# A nanobody against a bacterial SWIM-type domain-containing protein

Target sequence: MGQSIEFDVRDPTLVECRVTFVKSGDNLSVFCTCEMGRRQQYCAHRLDILRGDTSGIVSDNVAEAASIGQWAVGTDVYSAMLEIEQCEHRAAEADRRLDEAKLRLGVAMRD

Starting nanobody: QVQLVESGGGLVQPGGSLRLSCAASGFNVFLYTLGWFRQDPGKEREFVAALRFNDGYTAYADSVKGRFTISRDNAKNTLYLQMNNPKPEDTAVYYCARGPYTDDLDRLEEYDYWGQGTQVTVSS

Predicted complex (target, then binder):
Amino acid sequence: MGQSIEFDVRDPTLVECRVTFVKSGDNLSVFCTCEMGRRQQYCAHRLDILRGDTSGIVSDNVAEAASIGQWAVGTDVYSAMLEIEQCEHRAAEADRRLDEAKLRLGVAMRD
Amino acid sequence: QVQLVESGGGLVQPGGSLRLSCAASGFNVFLYTLGWFRQDPGKEREFVAALRFNDGYTAYADSVKGRFTISRDNAKNTLYLQMNNPKPEDTAVYYCARGPYTDDLDRLEEYDYWGQGTQVTVSS
């Protein structure tokens, strides 16, 4: 049946919010009490926990965040997160290659 | 902040056993592959074994198949390498690394975060 986990979070601007994850069958619903979350808009509070960043959690149940990663598997949330992480991985690789190319150019200009 | 912390290295006799641990934090392990690589001084890192966390898909280097077993503890976000019947050629620094969700788990260039390493020495 349905399960839920709730976190109190504080972001870098010191805003405190409550993020609620509800697992029901193969569905994962995620709510946040911040202004953006109440308007059904993107907010970092939910995304940070989904990607495993627990640094903003101020409630005493940080260990329960491990369940969120597992709960997401098989959901549309997981598929979207996987695409984001893959895109970020490719972007970071491109940045490294650019830095390496700039270094090679710098060495070539000295010779 | 992505962190991978290896532990469990040390001295082991041939034919003995040793278990390495890698504690992962700062990221959702179920979106990634975690792997073990090893390195002798002056050489390239060599693939040992890897595990895709969401479904448990594994790959092993031929040199360790049947002797080493990779496993995970999902509740602790921890990766393990059980080293049975180690040989002197298994002596190396062992590294835990994070790579993308993929079918080709042994591609060194795809791994973007690395631990500090733990020394394993198999006595001769």

The site on this SWIM-type domain-containing protein was largely helical. The nanobody's CDR1 lay against target residues Leu50 and Arg51, a patch formed by Gly69, Gln70 and Val73, and the stretch from Tyr78 to Glu85. CDR2 reached Val73 and Tyr78, while CDR3 ran from Leu82 toward Glu93. Numbering is sequential along each chain and follows no antibody scheme.

All structures and binding outcomes here were computed, and none was measured. Each round made two replacements in the template, the best design up to that point.

## CDR3 and its CDR1 neighbours

Round 1, P100S + D112E, ranked about level with the starting design. Binder Ser100 rested on target His89 as proline had, but the longer Glu112 gave up the aspartate's hydrogen bond to His89 and only grazed that residue and Arg96. The backbone hydrogen bond between binder Tyr101 and target Gln86 also disappeared. Neither replacement was kept.

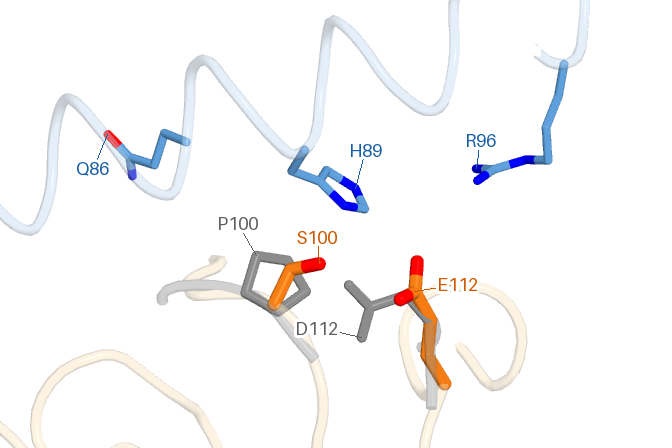
P100S + D112E beside target Gln86, His89 and Arg96, with old side chains in gray, new ones in orange and target residues in blue. Here and below, any dashes link polar atoms that lie close in one sampled model; the text counts only contacts that most of the models share.

In round 2, F27Y + Y101D ranked far lower. Binder Phe27 had only skimmed target Arg51 and Gly52, whereas Tyr101 had packed against Leu82. The variant had no reliable pose, so its contacts were unknown, but a charged aspartate was plausibly a poor partner for that leucine.

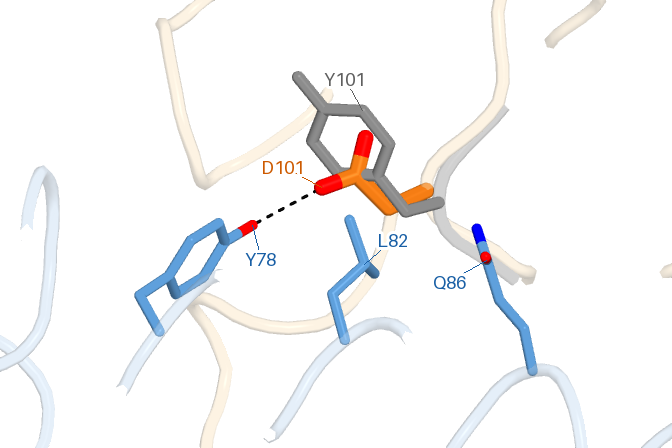
Y101D near target Tyr78, Leu82 and Gln86.

Y101L + E110N ranked lower in round 3, again without a dependable pose. Leucine kept binder position 101 hydrophobic, while asparagine removed the charge of Glu110, which had hydrogen-bonded to target His89 despite lying near the like-charged Glu93. Either replacement could have been responsible.

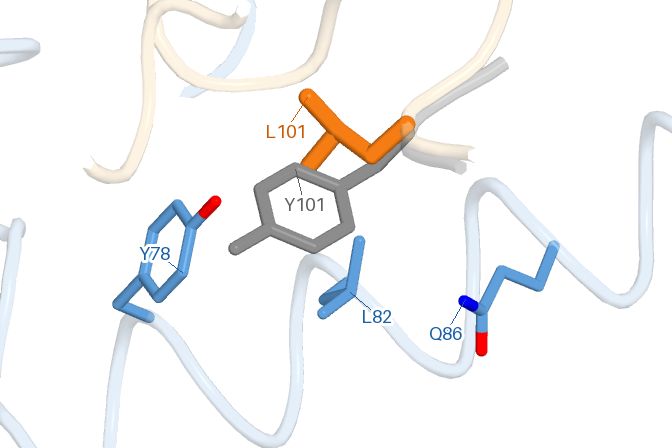
Y101L near target Tyr78, Leu82 and Gln86.

## CDR1 and the surface around target Tyr78

Round 4 introduced F27R + F30Y and ranked lower. Binder Phe30 had lain across target Gly69, Gln70 and Val73, with a backbone hydrogen bond to Tyr78. No trustworthy pose emerged. Tyrosine preserved the ring, however, while Arg27 put a positive charge near target Arg51, a possible source of repulsion.

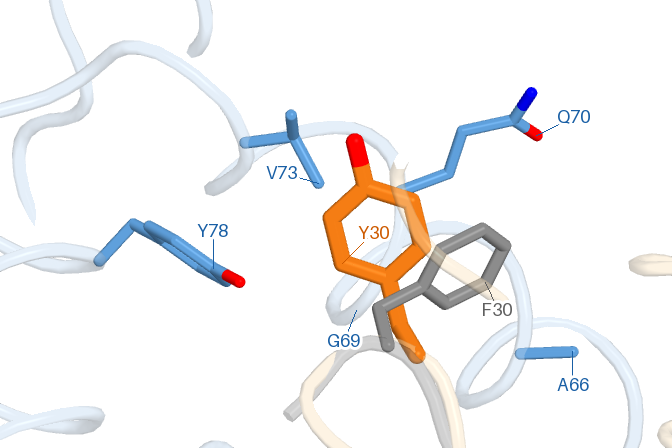
F30Y overlaid on the template's pose, near target Gly69, Gln70, Val73 and Tyr78.

With G26Y + F30V, round 5 ranked far lower and could not be placed with confidence. Binder Gly26, at the fringe of target Arg51 and Gly52, gained a bulky side chain as position 30 lost its ring. Glycine leaves a helix surface open to a flat ring, and valine probably could not cover target Gly69 as well.

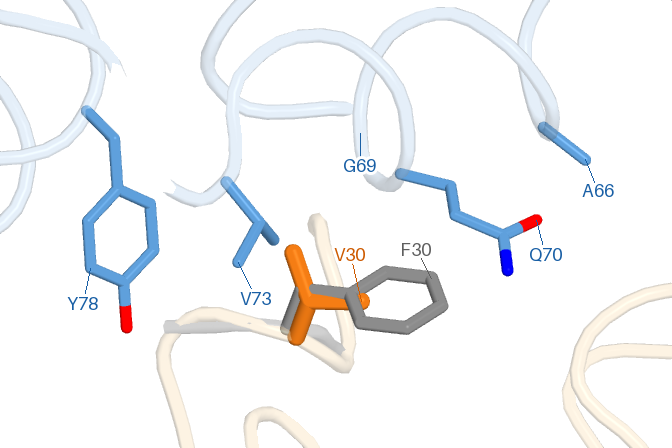
F30V overlaid on the template's pose, near target Gly69, Gln70 and Val73.

F30S + L31H ranked far lower in round 6. Binder Leu31 had packed against target Tyr78, Met81, Leu82 and Glu85, a mostly hydrophobic group. Making both binder positions more polar likely weakened this packing, although the pose was too uncertain to show it.

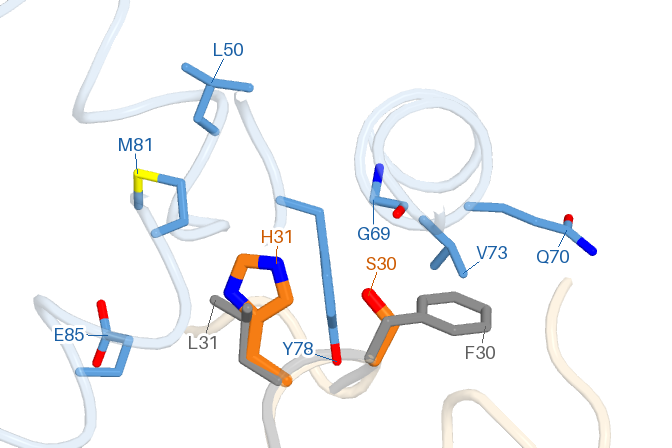
F30S + L31H overlaid on the template's pose, near target Gly69, Gln70, Tyr78 and Met81.

Round 7, F30L + E110R, also ranked far lower, with no settled pose. Binder Leu30 was hydrophobic but lacked a flat face. Arg110 might have been expected to suit target Glu93, yet any such benefit failed to rescue the pair.

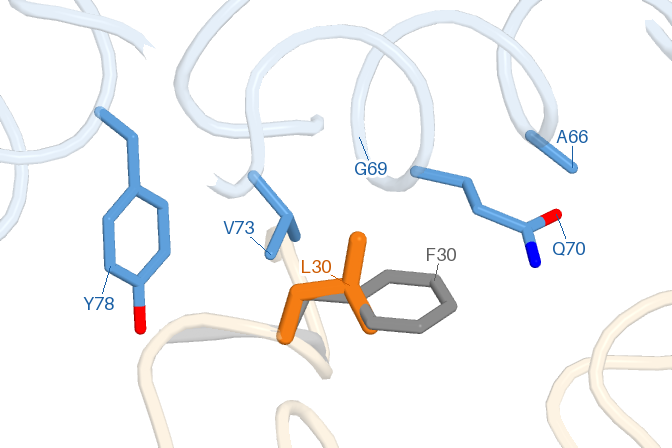
F30L overlaid on the template's pose, near target Gly69, Gln70 and Val73.

In round 8, L31K + Y101G ranked far lower. Both original binder side chains had touched target Leu82; one became charged and the other was removed. Loss of that hydrophobic cover was a reasonable explanation, though no reliable pose was available to check it.

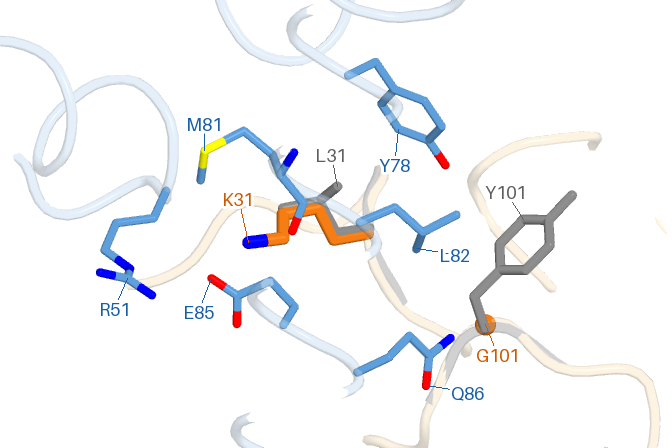
L31K + Y101G overlaid on the template's pose, near target Tyr78, Met81, Leu82 and Gln86.

## The surface around target Leu82 and Glu85

Round 9 made Y32H + Y101V and ranked higher, becoming the template. Binder Val101 kept both the packing on target Leu82 and the backbone hydrogen bond to Gln86, so those contacts did not require a ring. His32 merely brushed Glu85, to which tyrosine had hydrogen-bonded, and binder Asp112 lost its hold on His89. The contacts did not explain the gain.

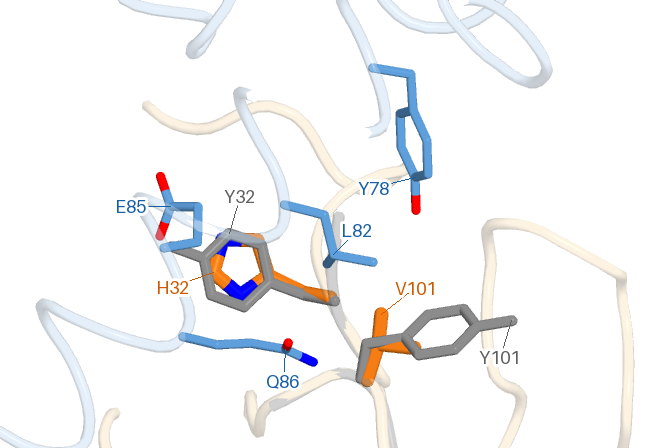
Y32H + Y101V beside target Leu82, Glu85 and Gln86.

L31Y + L108A ranked lower than this new template in round 10. Binder Tyr31 met the same target residues as leucine had, and position 108 made no lasting contact before or after. Binder Glu110 lost its hydrogen bond to target His89, perhaps because the smaller Ala108 altered how CDR3 was supported.

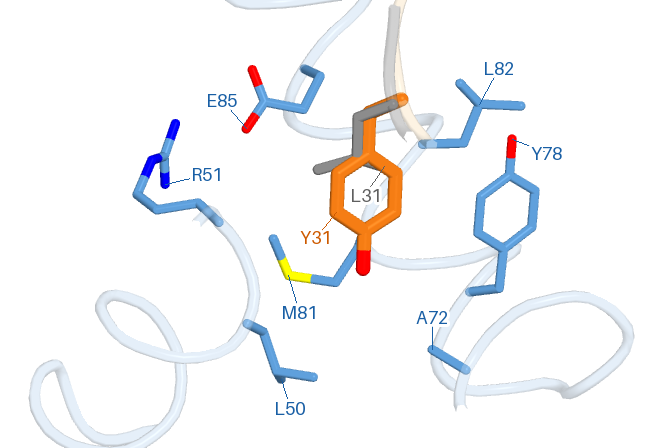
L31Y among target Leu50, Tyr78, Met81, Leu82 and Glu85.

The ranking was essentially unchanged by F30Y + L31F in round 11, and the template stayed. Both new binder rings reproduced the contacts of the residues they replaced. Tyrosine was therefore tolerated at position 30 in this setting, which cast suspicion on Arg27 in round 4.

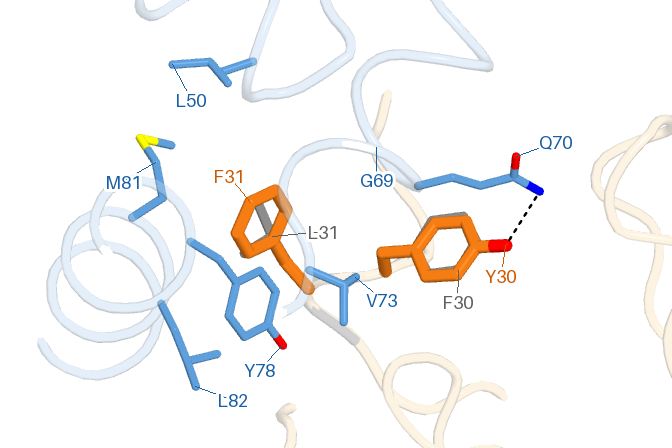
F30Y + L31F beside target Gly69, Gln70, Tyr78, Met81 and Leu82.

## The rim and centre of the site

Round 12, F30S + E110Q, ranked far lower and gave no credible pose. Glutamine neutralized binder position 110 near target Glu93, but serine again removed the ring that had covered Gly69 and Gln70. The shared replacement with round 6 suggested that the ring mattered.

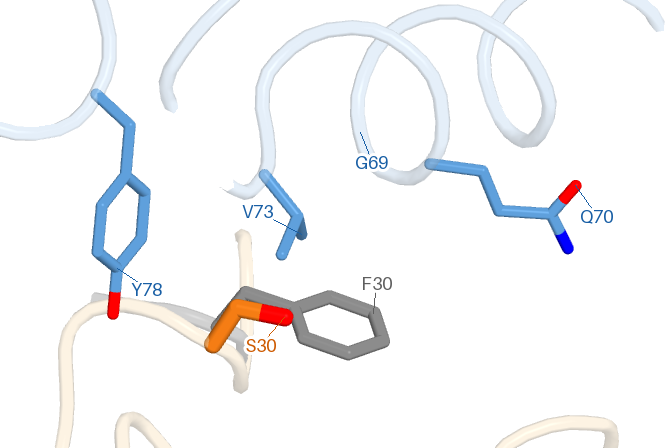
F30S near target Gly69, Gln70, Val73 and Tyr78.

F27K + N54S ranked far lower in round 13, also with an uncertain pose. Binder Asn54 had packed against and hydrogen-bonded to target Tyr78, which the shorter serine might not have reached. Lys27, like Arg27 earlier, brought positive charge toward target Arg51.

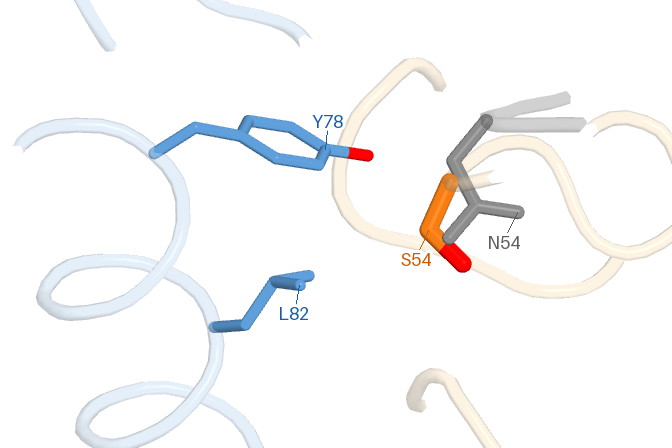
N54S near target Tyr78 and Leu82.

In round 14, F27L + L31G ranked far lower. The variant could not be positioned reliably, but glycine at binder position 31 left no side chain to cover target Tyr78, Met81 and Leu82. That seemed a likelier cause than the change at the lightly engaged position 27.

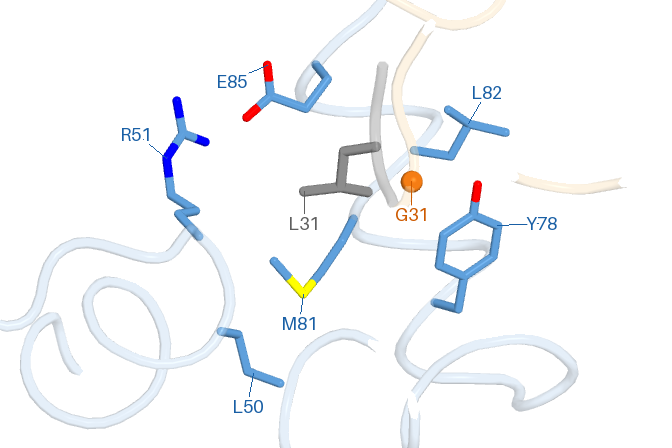
L31G overlaid on the template's pose, near target Tyr78, Met81, Leu82 and Glu85.

Round 15 combined F27E + L31Y, ranked far higher and became the template. Binder Glu27 packed against target Arg51, a complementary charge, although it also lay near the like-charged Glu85. Tyr31 kept the contacts with Tyr78, Met81 and Leu82, and now packed on Leu50 and hydrogen-bonded to its backbone, an interaction leucine's side chain could not offer.

Nearby, binder Asn28 gained a hydrogen bond to the backbone of target Arg51, and His32 now packed against and hydrogen-bonded to Glu85. In exchange, Phe30 left Val73, Val101 left Leu82, and Asn54 lost its hydrogen bond to Tyr78. Since Tyr31 had not reached Leu50 in round 10, Glu27 may have helped draw CDR1 into this arrangement, though neither replacement was tested alone.

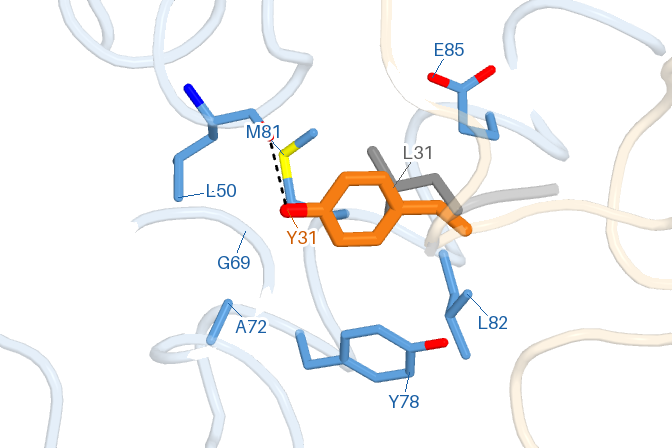
L31Y among target Leu50, Tyr78, Met81 and Leu82.

F30L + Y31L ranked far lower in round 16. Binder Leu30 kept the backbone hydrogen bond to target Tyr78 but no longer packed on Gly69 and Gln70. Leu31 still met Tyr78, Met81 and Leu82, but lost both interactions with Leu50, and Asn28 lost its added bond to Arg51. Renewed contact between binder Val101 and target Leu82 evidently did not compensate.

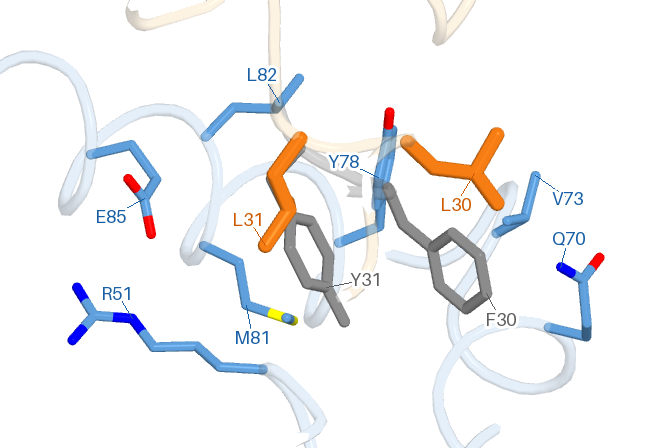
F30L + Y31L beside target Arg51, Gln70, Tyr78, Met81 and Leu82.

Round 17, G26H + E110D, ranked lower. Binder His26 only grazed target Gly52 and Asp53, as glycine had, and Asp110 remained near Glu93. Binder Glu27 moved away from target Glu85, which should not itself have been costly, so the contacts left the decline unexplained.

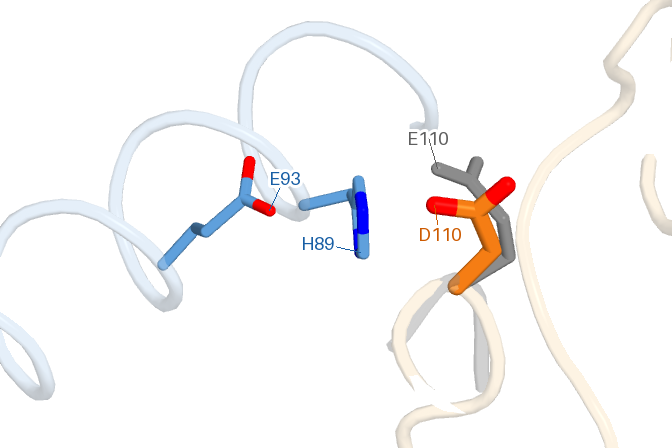
E110D near target His89 and Glu93.

## The complex as a whole

The best design came from round 15 and carried F27E + L31Y + Y32H + Y101V. It ranked far higher than the starting nanobody, and its predicted interface was moderately confident.

Final nanobody: QVQLVESGGGLVQPGGSLRLSCAASGENVFYHTLGWFRQDPGKEREFVAALRFNDGYTAYADSVKGRFTISRDNAKNTLYLQMNNPKPEDTAVYYCARGPVTDDLDRLEEYDYWGQGTQVTVSS

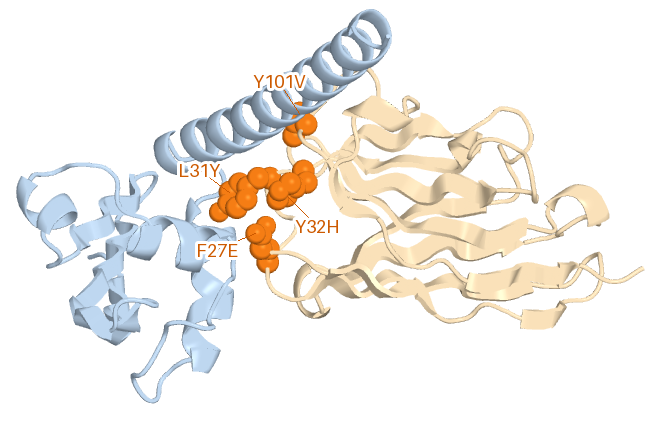
The final complex, with the target in pale blue, the binder in pale orange and side chains that differ from the start as orange spheres.

## What the target asked of a binder

The predictions favored an interface carried mainly by CDR1. Binder position 30 suited an aromatic ring, phenylalanine or tyrosine, over target Gly69 and Gln70. Position 31 needed hydrophobic bulk against Tyr78, Met81 and Leu82, and did best as tyrosine bonded to the Leu50 backbone, paired with Glu27 against Arg51. Binder Asn28 added hydrogen bonds to the backbone of Leu50 and Arg51, and His32 supplied one to Glu85.

In supporting roles, binder Asn54 rested on target Tyr78, Pro100 on Gln86 and His89, and Asp112 hydrogen-bonded to His89. A compact valine served at position 101, whose backbone bonded to Gln86.

The predictions disfavored non-aromatic residues at binder position 30, glycine, lysine or histidine at 31, positive charge at 27, bulky residues at 26, and aspartate or glycine at 101. No variant that replaced Glu110 ranked higher, despite its nearness to target Glu93. Because every replacement came with a partner, these preferences remained inferences, firmest where the pattern recurred, as at position 30.